Engineer: How does a small protein grip a surface that combines a helix rich in alanine and leucine with a strand bearing arginines and a phenylalanine? Nonpolar groups favor burial, while charged and polar ones need water or a partner. The target is a DUF1659 domain-containing protein from Alteribacter.

Target sequence: MKGGDHMPTTKNSRLSLIFRTGFDDEGMDVERVRNFQNVKTDAGNEGLAQAAAALASLQVHPLTRIERNNTYDLPGQ

The starting design, a 90-residue minibinder: MKELLREESLAELEKRLERTTARIERRKKAGKPISIEDALFVFAAVAIIIGDMKEDIKEEMEDFKETHGLSDGEYRKLMEELQEFFEELR

Modelled complex:
């Protein structure tokens, strides 16, 4: 029986920082994505956001958003 | 870098990282360079918070060198200190 209100096991996490590096011919943002693979699966979102802000402070381009992608193991293949 | 080798709680590390980030941002707005010591702290603290970043952090370090005009000597010192740190993390 699946645990209904327990979190499934997080298999891995990825952190993405999205920077705006300029604008294209149509005036749309040109983005550069920096991915960090193998993020600690038990890392909290607040700590990740703080780490992302710190890394962004070393960049000349503005950070427009931060994304976290989790992959979960589900029972019953 | 010895400060990062001390066993601080994660909360204390995050608070120090927040203060360092604010200092870096203030200096950038004032047109001042980012100190190598502050950059080293950021890379090391982020590695603790996020986890294994060996390949990803190398790319960030190279971008930092190019963007901020580090000499080869300054960059080598940064790399050496971070390598020592990562070896202690395993």
């Amino acid at each position: 029986m699946k645990g209904g209100d327990h979190m499934p096991t997080t298999k891995n996490s990825r952190l993405s920082l999205i920077f705006r590096t300029g604008f294209d011919d149509e005036g749309m943002d040109v983005e550069r994505v920096r991915n960090f693979q193998n993020v600690k699966t038990d890392a909290g979102n607040e700590g990740l956001a703080q780490a992302a802000a710190a890394l962004a402070s070393l960049q000349v381009h503005p950070l427009t958003r931060i994304e976290r992608n989790n992959t979960y193991d589900l029972p019953g293949q | 870098m010895k400060e990062l080798l001390r066993e601080e709680s994660l909360a204390e590390l995050e608070k120090r990282l927040e203060r360092t980030t604010a200092r870096i941002e203030r200096r950038k707005k004032a047109g001042k360079p980012i100190s190598i010591e502050d950059a080293l702290f950021v890379f090391a603290a982020v590695a603790i918070i996020i986890g294994d970043m060996k390949e990803d952090i190398k790319e960030e370090m190279e971008d930092f060198k190019e963007t901020h005009g580090l000499s080869d000597g300054e960059y080598r010192k940064l790399m050496e200190e971070l390598q020592e740190f990562f070896e202690e993390l395993r």

Analyst: The structures and binding outcomes here are all computed from modeled complexes, not measured. Each candidate is compared with the template, the best design so far, and its changes carry forward only if it improves on that template.

Engineer: Which way does Ile50→Arg, in the binder's third helix, shift affinity?

Analyst: Sharply downward, by prediction. Ile50 rests against target Val39 and Ala51. Arginine keeps the backbone hydrogen bond to target Lys40 but leaves those residues for target Phe36. A long, charged side chain probably fits poorly in this nonpolar spot.

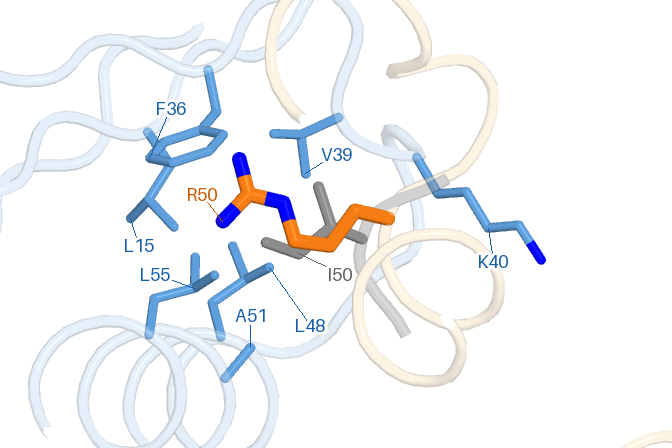
Ile50→Arg near target Val39, Ala51 and Phe36, with the old side chain gray, the new one orange and target residues blue. The close-ups each come from a single predicted structure, whose polar contacts are dashed; the discussion ignores those that don't recur across predictions.

Engineer: Rank Pro33→Ala against the template. Which binds more strongly?

Analyst: Neither; they look equivalent in the models. This binder loop position makes no lasting contact with the target as either residue, and removing proline's rigid ring seems to matter little.

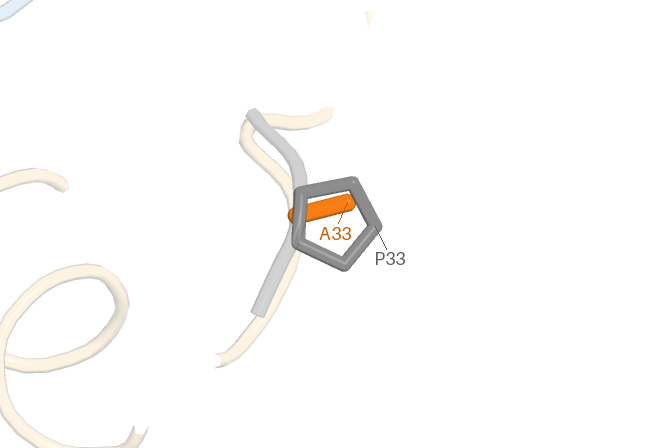
Pro33→Ala, with no target residue close enough to draw.

Engineer: Is Gly51→Trp, in the loop after the third helix, an upgrade or a downgrade?

Analyst: A large predicted downgrade. Glycine only grazes target Lys40. Tryptophan lies against it, but binder Ile49 loses contact with target Gly47. The turn may need glycine's flexibility, or the bulky ring may displace the end of the helix.

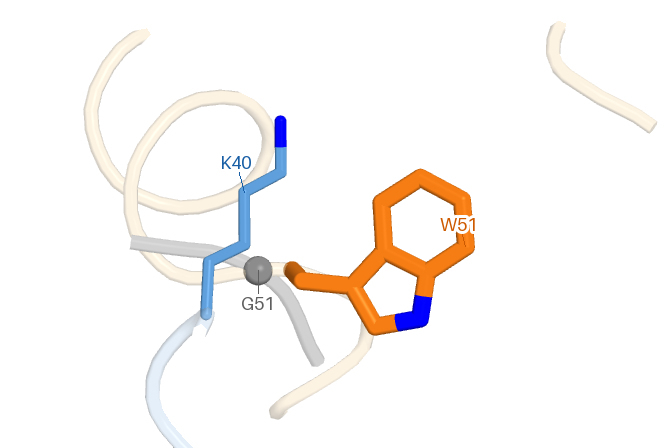
Gly51→Trp beside target Lys40.

Engineer: Does Glu59→Leu, in the fourth helix, make a better binder?

Analyst: No, predicted binding is about the same. Glu59 forms a salt bridge with target Arg34, whereas leucine makes no persistent contact. That bridge may be dispensable because binder Glu60 and Asp63 also pair with the arginine.

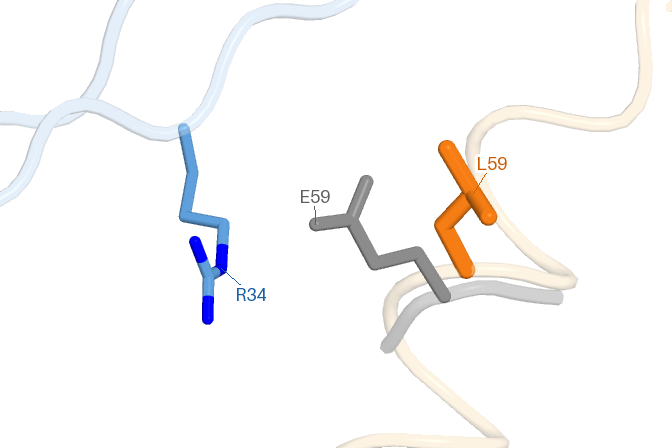
Glu59→Leu near target Arg34.

Engineer: What happens to affinity with Glu14→Leu and Asp63→Glu together?

Analyst: It is likely unchanged. In the second helix, Leu14 settles against target Gly47 and Gln50, which glutamate only brushes, and its backbone hydrogen-bonds to that glutamine. In the fourth, the longer Glu63 keeps the bridge to target Arg34 and reaches target Arg32 and Gln59. Binder His68, however, loses its hydrogen bond to the backbone of target Leu58. The added contacts bring no net gain.

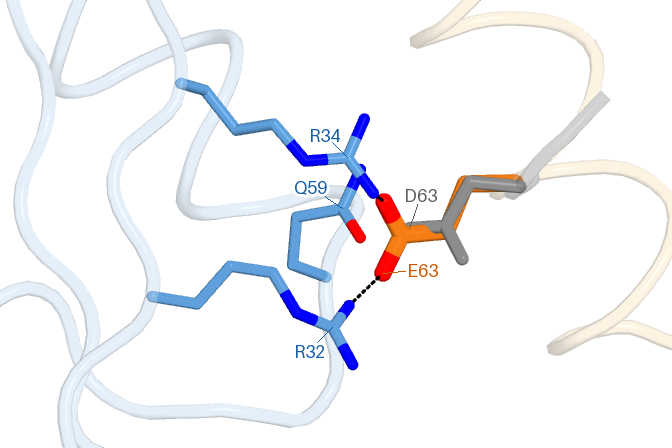
Asp63→Glu with target Arg32, Arg34 and Gln59.

Engineer: Which binds more strongly, the template or a candidate with Ile50→Ala and His68→Phe?

Analyst: The candidate is predicted to be stronger, and it becomes the template. Ala50 gives up contact with target Val39 and Ala51 but keeps the backbone bond to target Lys40. At the end of the fourth helix, Phe68 trades histidine's hydrogen bond for packing against target Leu58, Gln59 and Val60. Binder Ile24 also reaches target Leu58, and binder Ile57 meets target Phe36. An aromatic ring plausibly suits that largely nonpolar corner, and alanine may ease crowding, but neither change can take the credit alone.

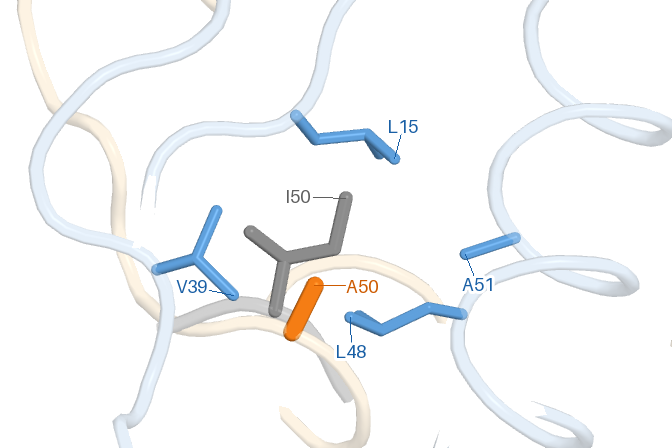
Ile50→Ala among target Leu15, Val39, Leu48 and Ala51.

Engineer: Upgrade or downgrade for Glu14→Leu with Asp56→Glu?

Analyst: A sideways move, in the predictions. Leu14 adds target Gly47 to its contact with target Gln50. In the fourth helix, Glu56 does what aspartate does, lying against target Phe36 and hydrogen-bonding to the backbone of target Gln37. Either acid apparently serves.

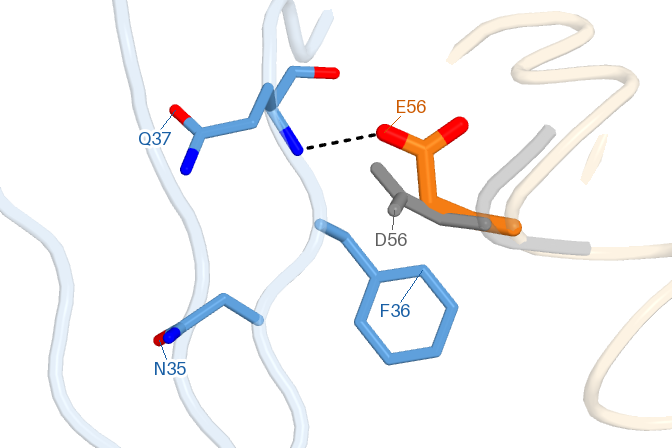
Asp56→Glu beside target Asn35, Phe36 and Gln37.

Engineer: Does Ile24→Ser, in the second helix, improve binding?

Analyst: No, it is predicted to weaken it. Isoleucine covers target Ser57 and Leu58, which the small, polar serine hardly reaches. Binder Lys28 also loses its hold on target Ser57, bonding to the backbone of target Ala56 instead. Nonpolar bulk here probably helps seat the two helices together.

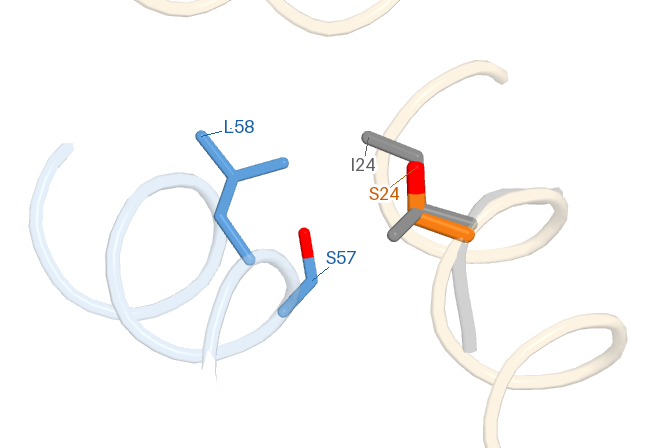
Ile24→Ser opposite target Ser57 and Leu58.

Engineer: In which direction do Ala39→Tyr and Met53→Arg move affinity?

Analyst: Downward; it likely drops. Tyr39, in the third helix, still touches target Leu58, and the loop residue Arg53 still touches target Phe36. But binder Ile57 loses that phenylalanine, and binder Glu60 loses its hydrogen bond to target Gln59. Extra bulk or a charge beside nonpolar residues could be responsible; the pair doesn't reveal which.

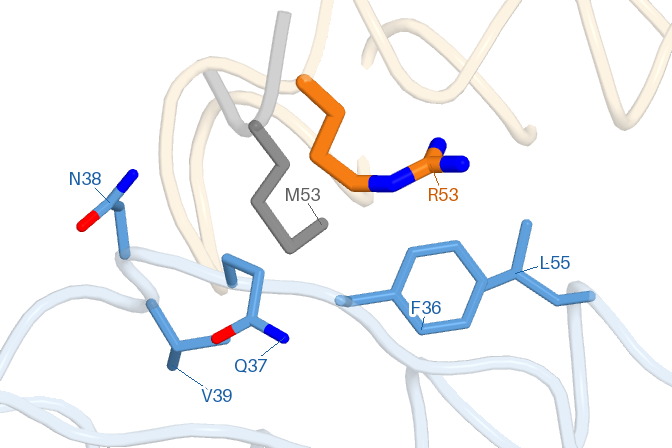
Met53→Arg near target Phe36, Val39 and Leu55.

Engineer: How does Asp63→Arg rank against the template?

Analyst: They come out level in the models. Aspartate forms salt bridges with target Arg32 and Arg34, and arginine puts a positive charge near both. The contacts would suggest a penalty, so they don't explain the result. Perhaps water screens these charges.

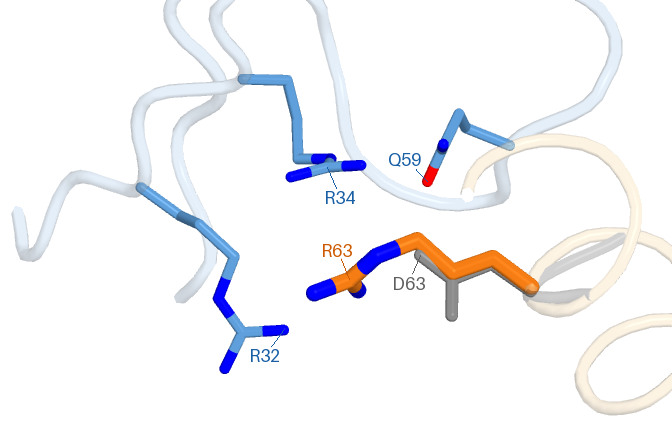
Asp63→Arg near target Arg32, Arg34 and Gln59.

Engineer: Is Glu18→Ala, in the second helix, a step up or down?

Analyst: Neither; computed binding holds steady. Both residues merely skim target Gln50, so the acid seems to contribute little.

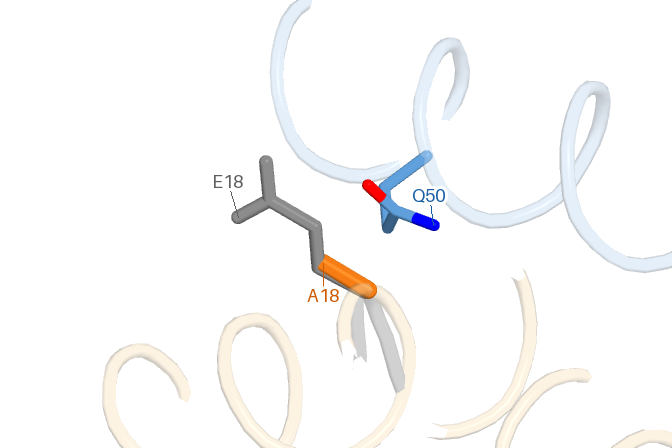
Glu18→Ala beside target Gln50.

Engineer: Does Asp56→Val make a better binder?

Analyst: No, a worse one by prediction. Valine still meets target Phe36, but its side chain cannot hydrogen-bond to the backbone of target Gln37 as both acids can. Packing also thins elsewhere, with binder Ile34 leaving target Leu58 and binder Ile57 leaving target Phe36. The missing bond may matter, as may valine's poorer fit in a helix.

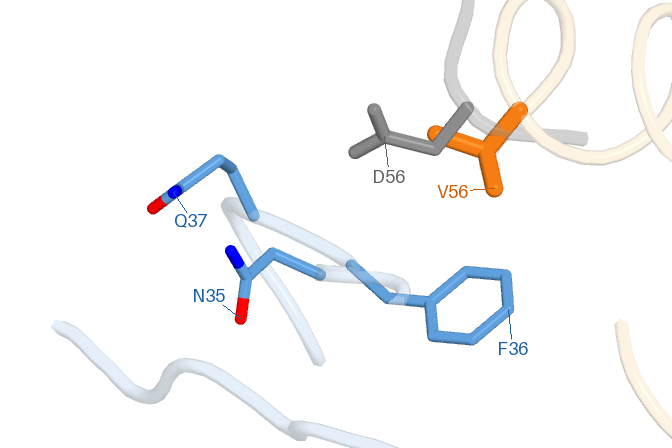
Asp56→Val beside target Asn35, Phe36 and Gln37.

Engineer: Where do Phe43→Gln and Ile49→Phe, both in the third helix, take affinity?

Analyst: Steeply down, the prediction says. In the template, Phe43 covers target Leu55 and Leu58, and Ile49 fits against target Gly47. The candidate yields no reliable bound arrangement, so its contacts are unknown. A polar amide facing leucines could hurt, as could a large ring crowding the target helix.

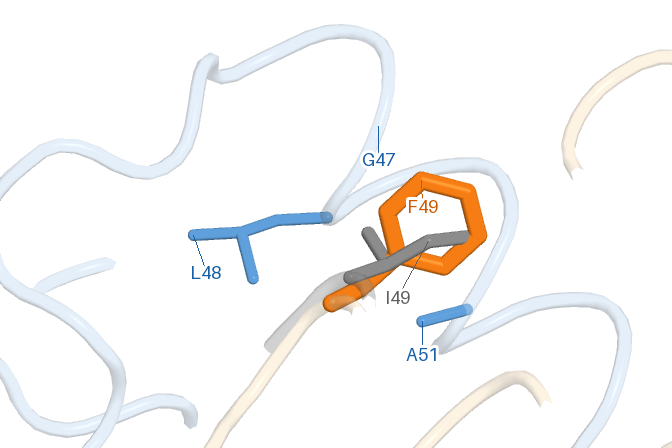
Ile49→Phe near target Gly47, Leu48 and Ala51.

Engineer: Which holds the target more strongly, Asp63→Gly or the template?

Analyst: The template is expected to. Glycine loses the bridges to target Arg32 and Arg34, and binder Ile34, Val42 and Ile57 all shed nonpolar contacts. Since arginine is tolerated here, lost charge pairing is an unlikely explanation by itself. Glycine may instead loosen the fourth helix.

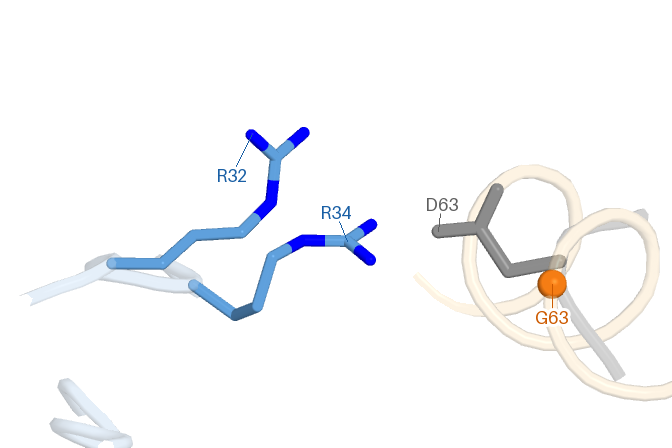
Asp63→Gly near target Arg32 and Arg34.

Engineer: Are Phe43→Leu and Ile49→Leu together an upgrade or a downgrade?

Analyst: A severe predicted downgrade. Leu43 keeps target Leu58 but loses target Leu55. Leu49 leaves target Gly47 and only brushes target Lys40 and Ala43. Binder Ile24, Ile34 and Val42 also lose contacts with the target leucines. Both replacements are nonpolar, which suggests that shape matters, though the cost can't be assigned to either position.

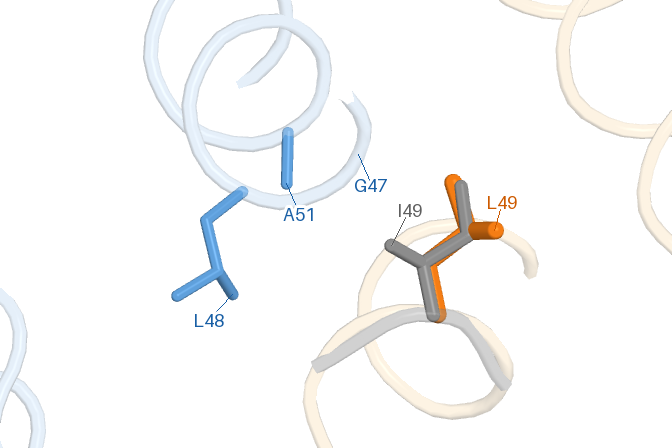
Ile49→Leu near target Gly47, Leu48 and Ala51.

Engineer: Do Thr21→Leu and Asp63→Trp improve the binder?

Analyst: No, modeled binding is weaker. Leu21, in the second helix, contacts target Ala54 just as threonine does. Trp63 swaps the salt bridges for contact with target Gln59. Meanwhile binder Ile24 slips off target Leu58, and binder Glu25 and Lys28 pull back from target Ser57. Added bulk may wedge the second helix away, but either change could contribute.

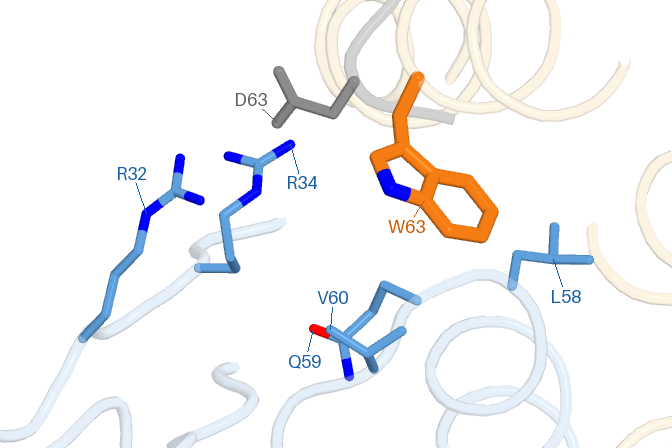
Asp63→Trp among target Arg32, Arg34, Leu58, Gln59 and Val60.

Engineer: Which way does Asp52→Ile, in the loop before the fourth helix, shift affinity?

Analyst: Upward; it likely rises, and this candidate becomes the template. Aspartate has no stable partner on the target, while isoleucine nestles against target Phe36 and Val39. The neighborhood rearranges: binder Met53 leaves that phenylalanine, and binder Asp56 exchanges its bond to target Gln37 for a backbone hydrogen bond with target Arg34. Binder Leu17 and Thr21 also gain contacts along the target helix. Covering a nonpolar patch with a branched hydrocarbon is the likely benefit.

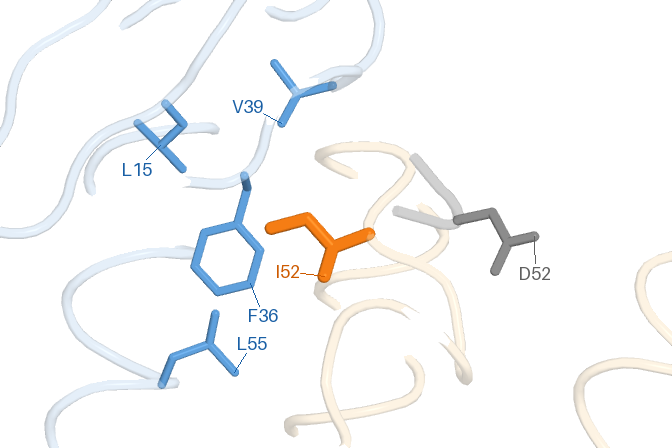
Asp52→Ile among target Leu15, Phe36, Val39 and Leu55.

Engineer: Rank Glu14→Arg against that template.

Analyst: Their predicted strengths are about equal. Glutamate scarcely meets the target, whereas arginine lies along target Gly47, forms a salt bridge with target Glu46 and hydrogen-bonds to target Gln50. As in the candidates with leucine here, more contact brings no evident gain. At this edge, the new bonds may simply replace bonds to water.

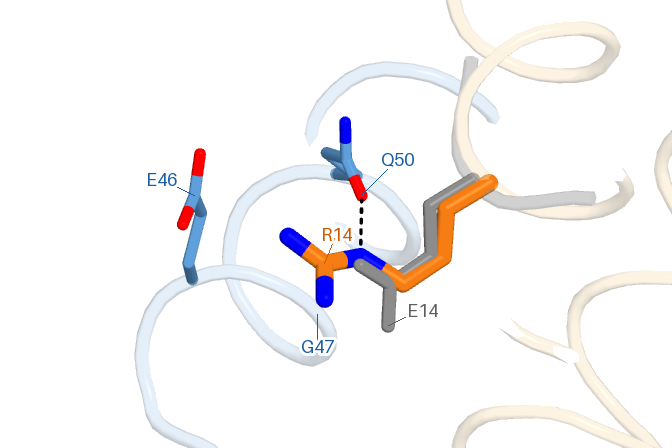
Glu14→Arg with target Glu46, Gly47 and Gln50.

Engineer: Is Glu25→Asp, in the second helix, an upgrade or a downgrade?

Analyst: Neither, according to the prediction. The shorter acid nearly loses touch with target Ser57, and binder Val42 loses target Leu55, without an evident cost. The reach of this side chain seems unimportant.

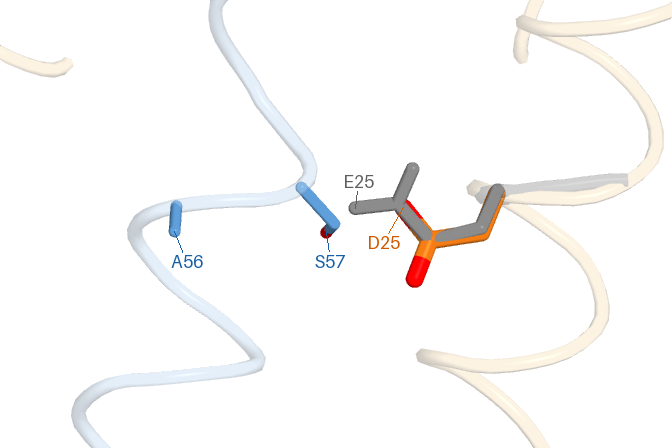
Glu25→Asp beside target Ala56 and Ser57.

Engineer: Which design comes out best overall?

Analyst: The one carrying Ile50→Ala, His68→Phe and Asp52→Ile. It is predicted to bind better than the start, with a confidently modeled interface.

Its sequence: MKELLREESLAELEKRLERTTARIERRKKAGKPISIEDALFVFAAVAIIAGIMKEDIKEEMEDFKETFGLSDGEYRKLMEELQEFFEELR

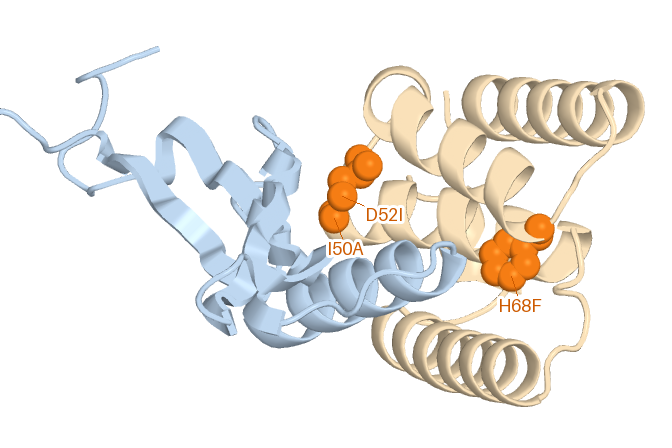
The final complex, with the target pale blue, the binder pale orange and side chains that differ from the start as orange spheres.

Engineer: So what does this target want from a binder?

Analyst: The predictions favor closely fitted nonpolar side chains along the target helix, especially around target Leu55 and Leu58. Binder Ile24, Ala39, Val42, Phe43, Val46, Phe64 and Phe68 supply that cover, while binder Ile49 fits against target Gly47. A second patch, target Phe36 and Val39, favors a hydrophobic residue such as isoleucine at binder position 52. Between them, the backbone of binder Ile48 and Ala50 hydrogen-bonds to target Lys40, and keeping binder Gly51 is favored over a bulky replacement.

The rim is more forgiving. Binder Glu59 and Glu60 pair with target Arg34, but Glu59 is replaceable, position 63 accepts either charge, and positions 14, 18 and 25 show little preference among the residues tried.

On the binder, the predictions argue against arginine at 50, a small polar residue at 24, valine at 56, glycine at 63, and reshaping 43 and 49 together. Enlarging side chains that already touch the target, as in the pairs involving 21 and 39, also fares poorly. They favor covering the target's nonpolar patches without crowding them, over adding salt bridges at the edge.